Designing a nanobody against an RNA recognition motif from Oceanospirillales

The starting design is a 120-residue nanobody (VHH) that sits on the strands and neighbouring loops of its target, an RNA recognition motif from Oceanospirillales. Residues are numbered sequentially along each chain, not by an antibody numbering scheme.

Target sequence: MNIILAGFTSDVTEAELRELLSRYAEVDELEIIPGDLPEQTVAILTVEASNAEAHWVSRRLTGLYWHGHSLRAYVSLF

Starting nanobody sequence: QVQLQESGGGLVQAGGSLRLSCAASGSIGRILESGWYRQAPGKQRELLASISLGVSPGYADSVKDRFTISRDNAKNTVYLQINSLKPEDTAVYYCNSELLLARGTYEEYWGQGTQVTVSS

Predicted complex (target, then binder):
Amino acid sequence: MNIILAGFTSDVTEAELRELLSRYAEVDELEIIPGDLPEQTVAILTVEASNAEAHWVSRRLTGLYWHGHSLRAYVSLF
Amino acid sequence: QVQLQESGGGLVQAGGSLRLSCAASGSIGRILESGWYRQAPGKQRELLASISLGVSPGYADSVKDRFTISRDNAKNTVYLQINSLKPEDTAVYYCNSELLLARGTYEEYWGQGTQVTVSS
């Protein structure tokens, strides 16, 4: 299952994200995709989870205040 | 304000092909995911294909060998190539996009739809 994580800026590192995410899910792959503006940076998470588990993780991440950021998460359609 | 506009529908004979387009305009921010759906009269809207940032395209089993989704980031346009069309493919085709706006908000937008009619 893939989760799109946003709400942070380009100063966030992969190591910081992996440390946070380890509390919620087993992440197989993580890719940080920069945008044209720093606040448009997103992360794509590949997680070993059912659809229901992925949505549960997404709800836990959405609204979480972390490193000065208010996070948002979205489970991709496929 | 953001708008999605579908185009490329029409009347086509069975076995034919169409290329549907979904053009995004306005203060788009960033397109996170786009999907193509269809709805025939009296039926529920059906998800057909999606394309996301950094993820391979996904397809419903019913169309995966005939339909191809793609995007052109320079034009903010998502395409659905629909091949080997059958009368059963007759429907209004809709695009949908999930956007990350400049303020960090997620917003979902739908187009108005484009009619595809496949004659036997």

All structures and changes in binding described here are computed from modelled interfaces, not measured.

In CDR1, the binder's Arg30 hydrogen-bonds to the backbone of target Ile33, Pro34 and Gln40, while its Glu33 lies against target Tyr74, Ser76 and Leu77. Framework Leu47 and CDR2 Ser50 cover the target's terminal Leu77 and Phe78, and CDR2 Val55 meets target Asn2. From CDR3, Glu98 rests on target Tyr74, Leu100 on target Gln40, and Tyr106 on target Ala6 and Arg72.

Each variant carries one edit to the binder and is compared with the template, meaning the best design so far. The starting design is the first template.

1. The edit G35E puts a charged side chain on CDR1 Gly35, which only grazes target Leu77. The variant shows a predicted loss of affinity, and the template stays. No reliable pose emerges, so the new contacts are unknown. Glutamate beside a leucine may be both crowded and deprived of the water its charge needs.

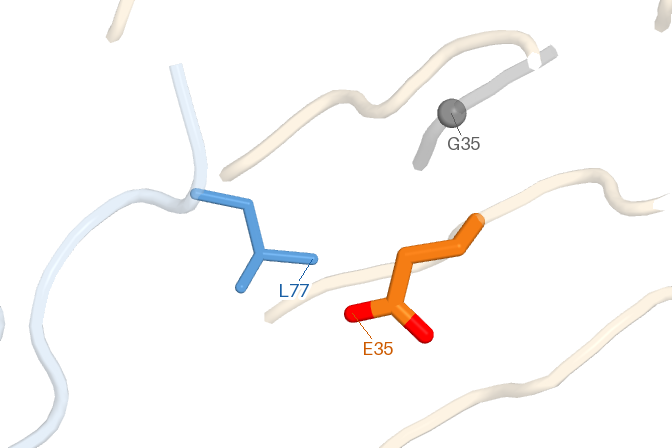
G35E beside target Leu77, with the old side chain in gray, the new one in orange and target residues in blue. In every panel, a dashed line is a polar contact in that particular model; some don't hold up in repeat predictions, and the text doesn't count them.

2. The edit E33I replaces the CDR1 glutamate that lies against target Tyr74, Ser76 and Leu77 and hydrogen-bonds to the Leu77 backbone. With E33I, the binder is predicted to hold the target more firmly, and this variant becomes the template. The isoleucine gives up the hydrogen bond and Ser76 but packs against target Ile4, Tyr74 and Leu77, while binder Leu53 settles onto target Val42. This patch is largely nonpolar, so covering it with hydrocarbon probably costs less than burying a carboxylate, even one that makes a hydrogen bond.

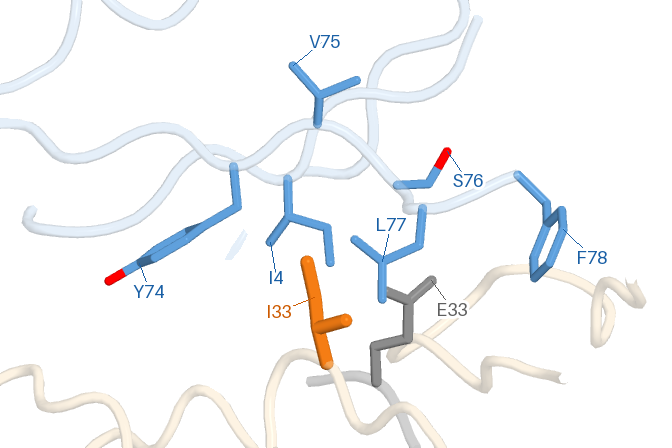
E33I with target Ile4, Tyr74, Ser76 and Leu77.

3. The edit S50T adds a methyl group to CDR2 Ser50, which sits against target Leu77 and Phe78. Of the template and this variant, the better predicted binder is the template, by a wide margin. The variant cannot be placed on the target with confidence. Threonine branches at its first side-chain carbon, and a snug site may have no room for that branch, however conservative the edit looks.

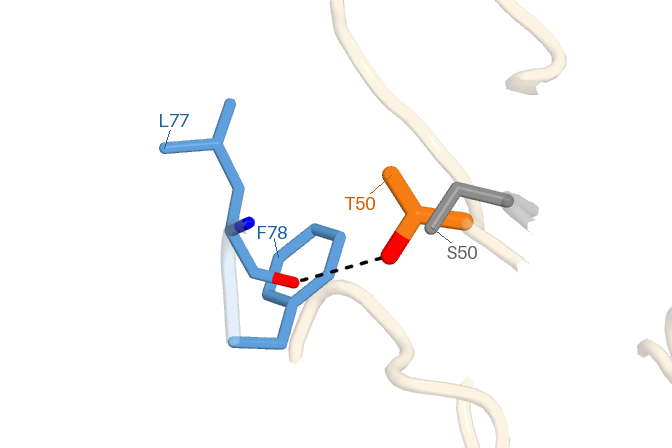
S50T next to target Leu77 and Phe78.

4. The edit L53I reshapes a CDR2 side chain that rests on target Val42, without changing its size. The binder bearing L53I is predicted to engage the target more tightly than the template does, so the edit is carried forward alongside E33I. Ile53 keeps Val42 and also reaches target Ile4 and Ile33. Since leucine and isoleucine are similarly hydrophobic, the gain probably comes from a shape that better fits this cluster of strand residues.

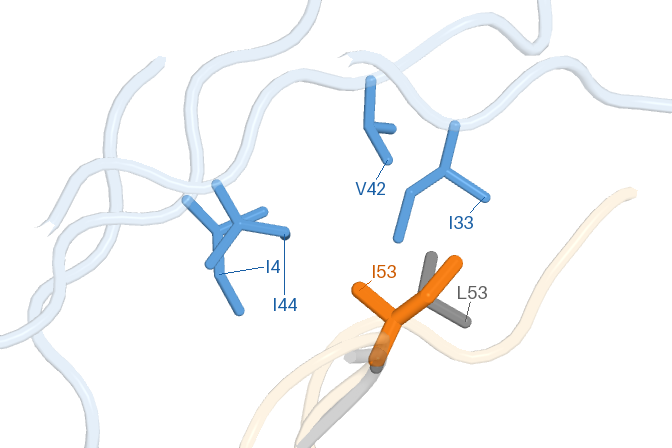
L53I among target Ile4, Ile33, Val42 and Ile44.

5. The edit S52I enlarges CDR2 Ser52, which lightly brushes target Ile4 and Ser76. Introducing S52I lowers the binder's predicted affinity, and the template is kept. Ile52 does pack against both residues, but the neighbouring binder Ile53 loses target Ile4 and Val42. The two isoleucines appear to compete for the same surface, so the new contact comes at the expense of better ones.

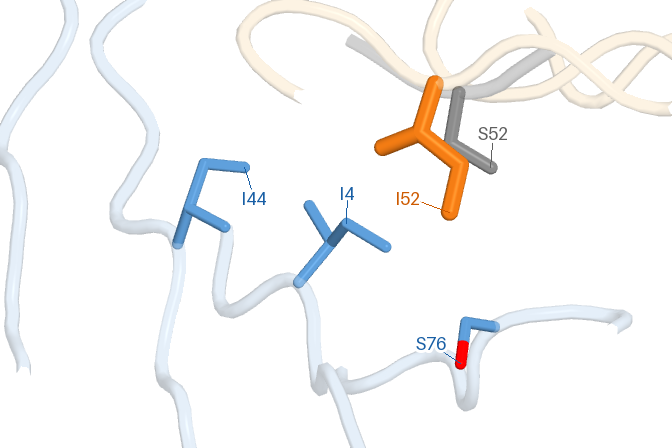
S52I with target Ile4, Ile44 and Ser76.

6. The edit G54E places an acid at CDR2 Gly54, which just skims target Glu31, Ile33 and Ile44. The result is a large predicted loss of affinity, leaving the template unchanged. The variant has no dependable pose. Repulsion from Glu31 is conceivable, but a simpler possibility is that the loop lies too close to the target for a side chain, or needs a backbone shape that favors glycine.

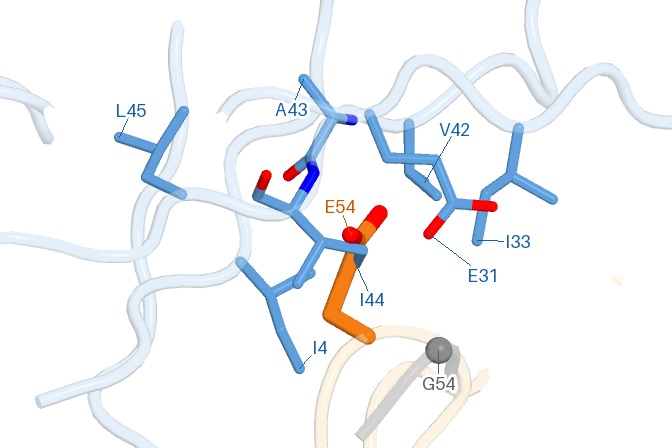
G54E laid onto the template's pose, with target Glu31, Ile33, Val42 and Ile44.

7. The edit L32P puts proline in place of CDR1 Leu32, which in the template lies against target Tyr74. With L32P, the binder is expected to hold the target far less firmly, and the edit is dropped. No trustworthy pose is found. The likely cost is the loss of leucine's cover over the aromatic ring, and proline's constrained backbone may also distort the loop.

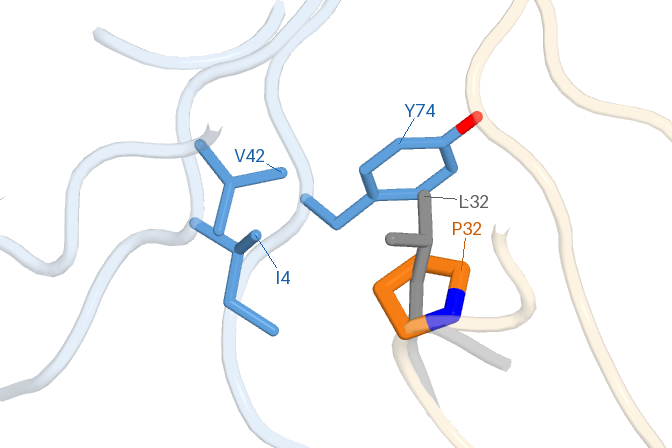
L32P laid onto the template's pose, with target Ile4, Val42 and Tyr74.

8. The edit G54K puts a positive charge on the binder glycine that skims target Glu31, Ile33 and Ile44. Between this variant and the template, the template is predicted to bind far better. The variant's placement is again uncertain. Lysine could in principle pair with Glu31, yet both charges fare badly, which points to space or backbone shape more than electrostatics.

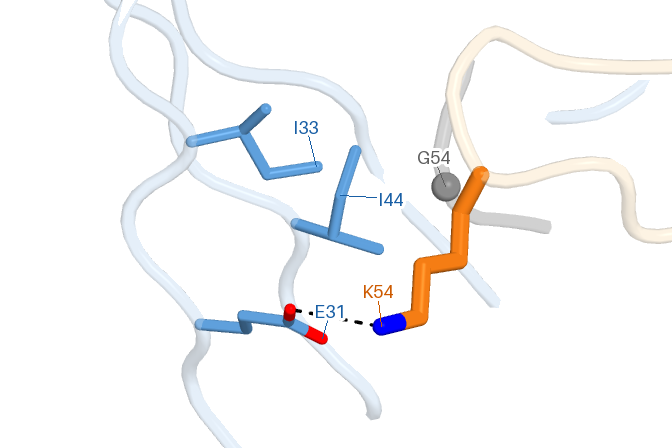
G54K near target Glu31, Ile33 and Ile44.

9. The edit R30Y exchanges the CDR1 arginine that hydrogen-bonds to the backbone of target Ile33, Pro34 and Gln40 for an aromatic residue. The binder bearing R30Y engages the target far less tightly in the prediction, so the template stands. Tyr30 packs against Gln40 and bonds to its backbone but loses Ile33 and Pro34. Elsewhere, binder Ile53 leaves target Ile4, binder Val55 shifts from target Asn2 to Ile4, and binder Tyr106 loses a hydrogen bond to the backbone of target Gly7. A rigid ring apparently cannot reproduce arginine's spread of hydrogen bonds, and accommodating it seems to disturb the other loops.

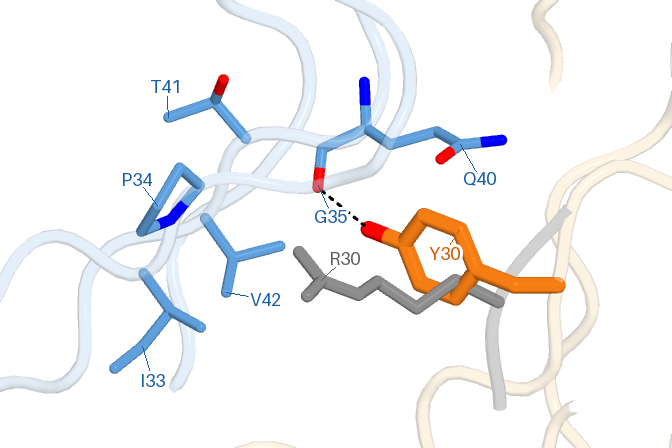
R30Y with target Ile33, Pro34, Gln40 and Val42.

10. The edit L32G removes the binder side chain that covers target Tyr74. Introducing G at this position sharply lowers predicted affinity, and the template is retained. No convincing pose remains. Glycine loosens a backbone whereas proline stiffens it, so their similar outcomes suggest that the missing leucine side chain is the shared problem.

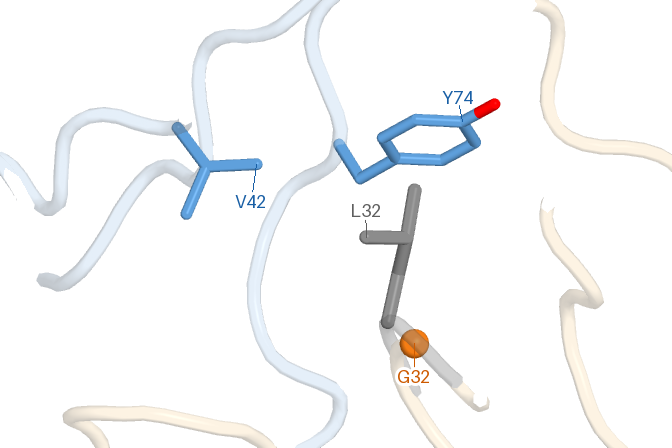
L32G laid onto the template's pose, with target Val42 and Tyr74.

11. The edit V55A shortens CDR2 Val55, which rests against target Asn2. This variant brings a predicted loss of affinity and is set aside. Ala55 makes only glancing contact with Asn2. Valine's methyl groups probably provide useful surface contact here, even though their partner is polar.

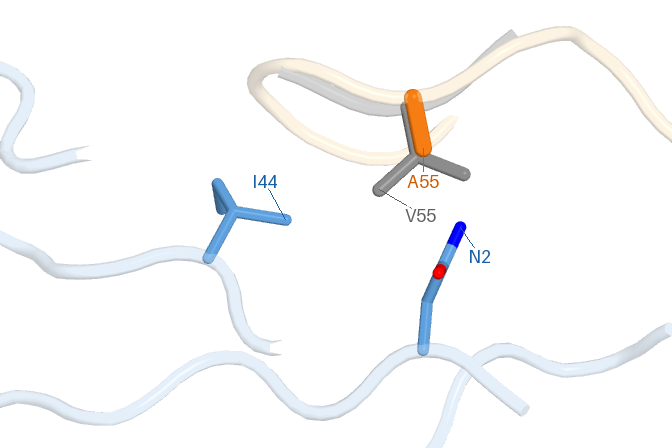
V55A beside target Asn2 and Ile44.

12. The edit G29K adds a long, basic side chain to CDR1 Gly29, which scarcely contacts target Gln40. With G29K, the modelled binder holds the target much less firmly, and the template remains. Lys29 forms a salt bridge with target Glu39, while binder Arg30 loses its bond to the backbone of target Ile33. These contacts alone do not explain so large a loss. A salt bridge near solvent often yields little, and replacing glycine may strain the loop.

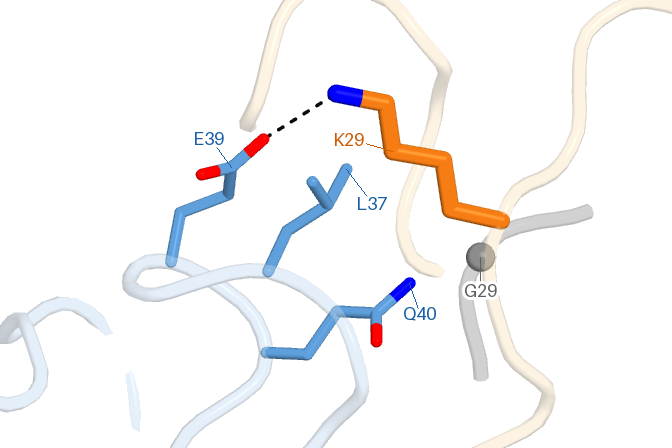
G29K with target Leu37, Glu39 and Gln40.

13. The edit G54I places a hydrophobic side chain on the binder glycine beside target Glu31, Ile33 and Ile44. Of the two designs, the template is by far the better predicted binder, and it is kept. The variant yields no credible pose. Acidic, basic and nonpolar replacements all fare badly, strengthening the inference that this position needs glycine's small size or backbone freedom.

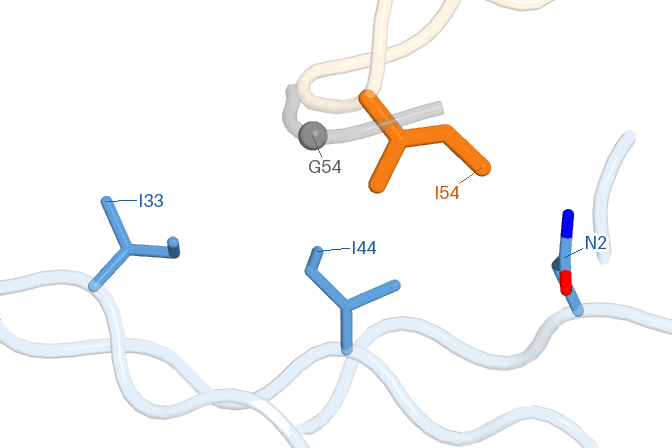
G54I near target Asn2, Ile33 and Ile44.

14. The edit R30S puts a short polar residue in place of the binder arginine that bonds to the backbone of target Ile33, Pro34 and Gln40. The binder bearing R30S is predicted to engage the target less tightly than the template, which stays. Ser30 makes no lasting contact with the target, presumably because it cannot reach. The penalty is milder than with tyrosine, suggesting that an empty site is less disruptive than an ill-fitting ring.

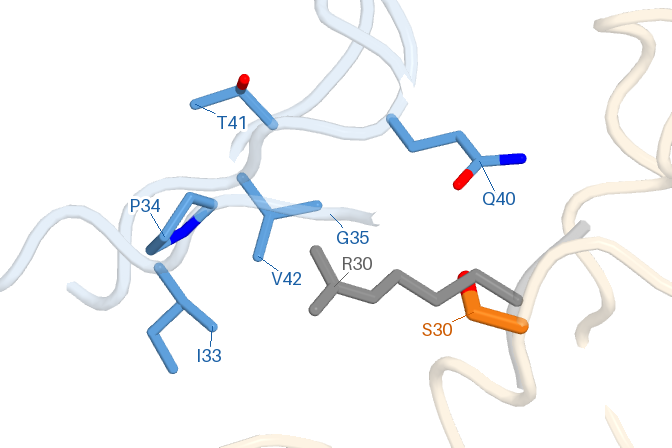
R30S with target Ile33, Pro34, Gln40 and Val42.

15. The edit L100H replaces CDR3 Leu100, which lies against target Gln40. Introducing L100H raises the binder's predicted affinity, and the variant becomes the template, now carrying E33I, L53I and L100H. His100 still packs against Gln40, and binder Arg30 loses its bond to the backbone of target Ile33, so the contacts do not account for the gain. A polar ring may simply suit the surroundings of a glutamine better than leucine does.

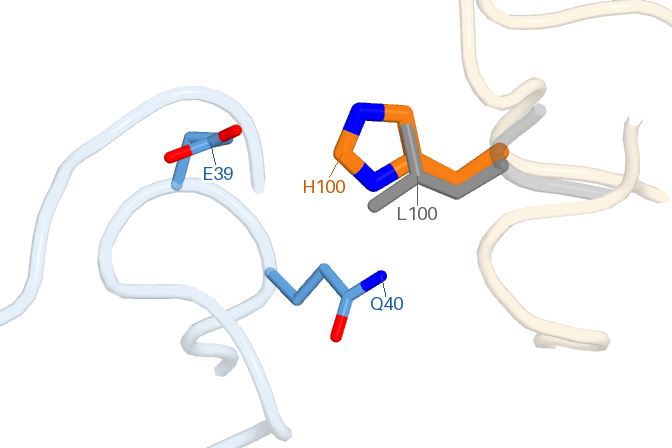
L100H beside target Glu39 and Gln40.

16. The edit Y106V shrinks CDR3 Tyr106, which lies against target Ala6, Gly7 and Arg72 and hydrogen-bonds to the Gly7 backbone. The variant suffers a large predicted loss of affinity and is not carried forward. Val106 abandons those contacts for target Tyr74, while binder Leu32 moves from Tyr74 to target Val42. Binder Arg30 regains its bond to target Ile33, but this does not compensate. Valine probably lacks the reach, flat face and hydroxyl needed to hold this part of the target.

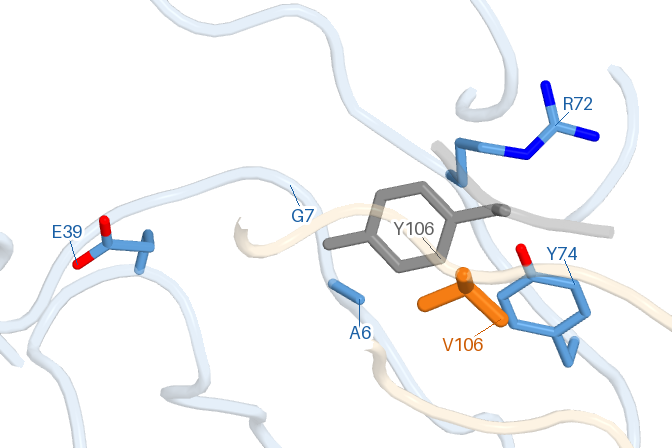
Y106V with target Ala6, Gly7, Arg72 and Tyr74.

The best design overall is variant 15, combining E33I, L53I and L100H. It is predicted to bind far better than the starting design, and its interface is modelled with confidence.

Final nanobody sequence: QVQLQESGGGLVQAGGSLRLSCAASGSIGRILISGWYRQAPGKQRELLASISIGVSPGYADSVKDRFTISRDNAKNTVYLQINSLKPEDTAVYYCNSELHLARGTYEEYWGQGTQVTVSS

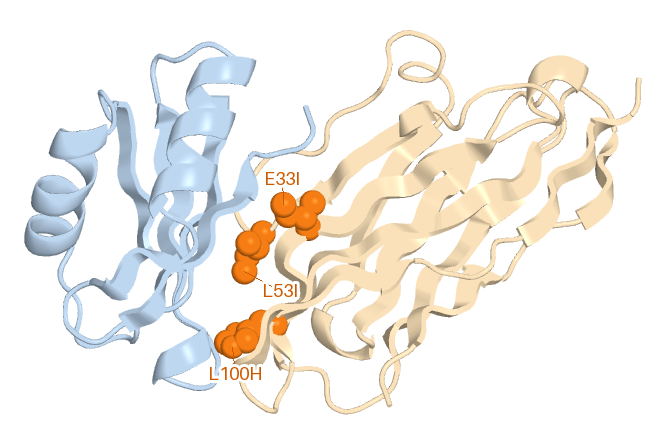
The final complex, with the target in pale blue, the binder in pale orange and the side chains that differ from the start as orange spheres.

For this target, the predictions favor a well-fitted nonpolar centre. Isoleucine at binder position 33 covers target Ile4, Tyr74 and Leu77, and isoleucine at 53 covers target Ile4, Ile33 and Val42, with binder Leu32 supporting them on Tyr74. Around that centre, the predictions favor a long hydrogen-bond donor, Arg30, for the backbone of target Pro34 and Gln40, and an aromatic hydroxyl side chain, Tyr106, for target Ala6, Gly7 and Arg72. Histidine is preferred to leucine at binder position 100, and valine to alanine at 55. Binder Leu47 and Glu98 also stay in the interface, although no edit tests them.

The predictions disfavor added bulk where the binder's small residues approach the target: Gly29, Gly35, Ser50, Ser52 and especially Gly54 are best left as they are. They also disfavor burying charge on the nonpolar patch or trimming the side chains that anchor the loops. An extra salt bridge or packing contact is not enough if it unsettles the fit around it.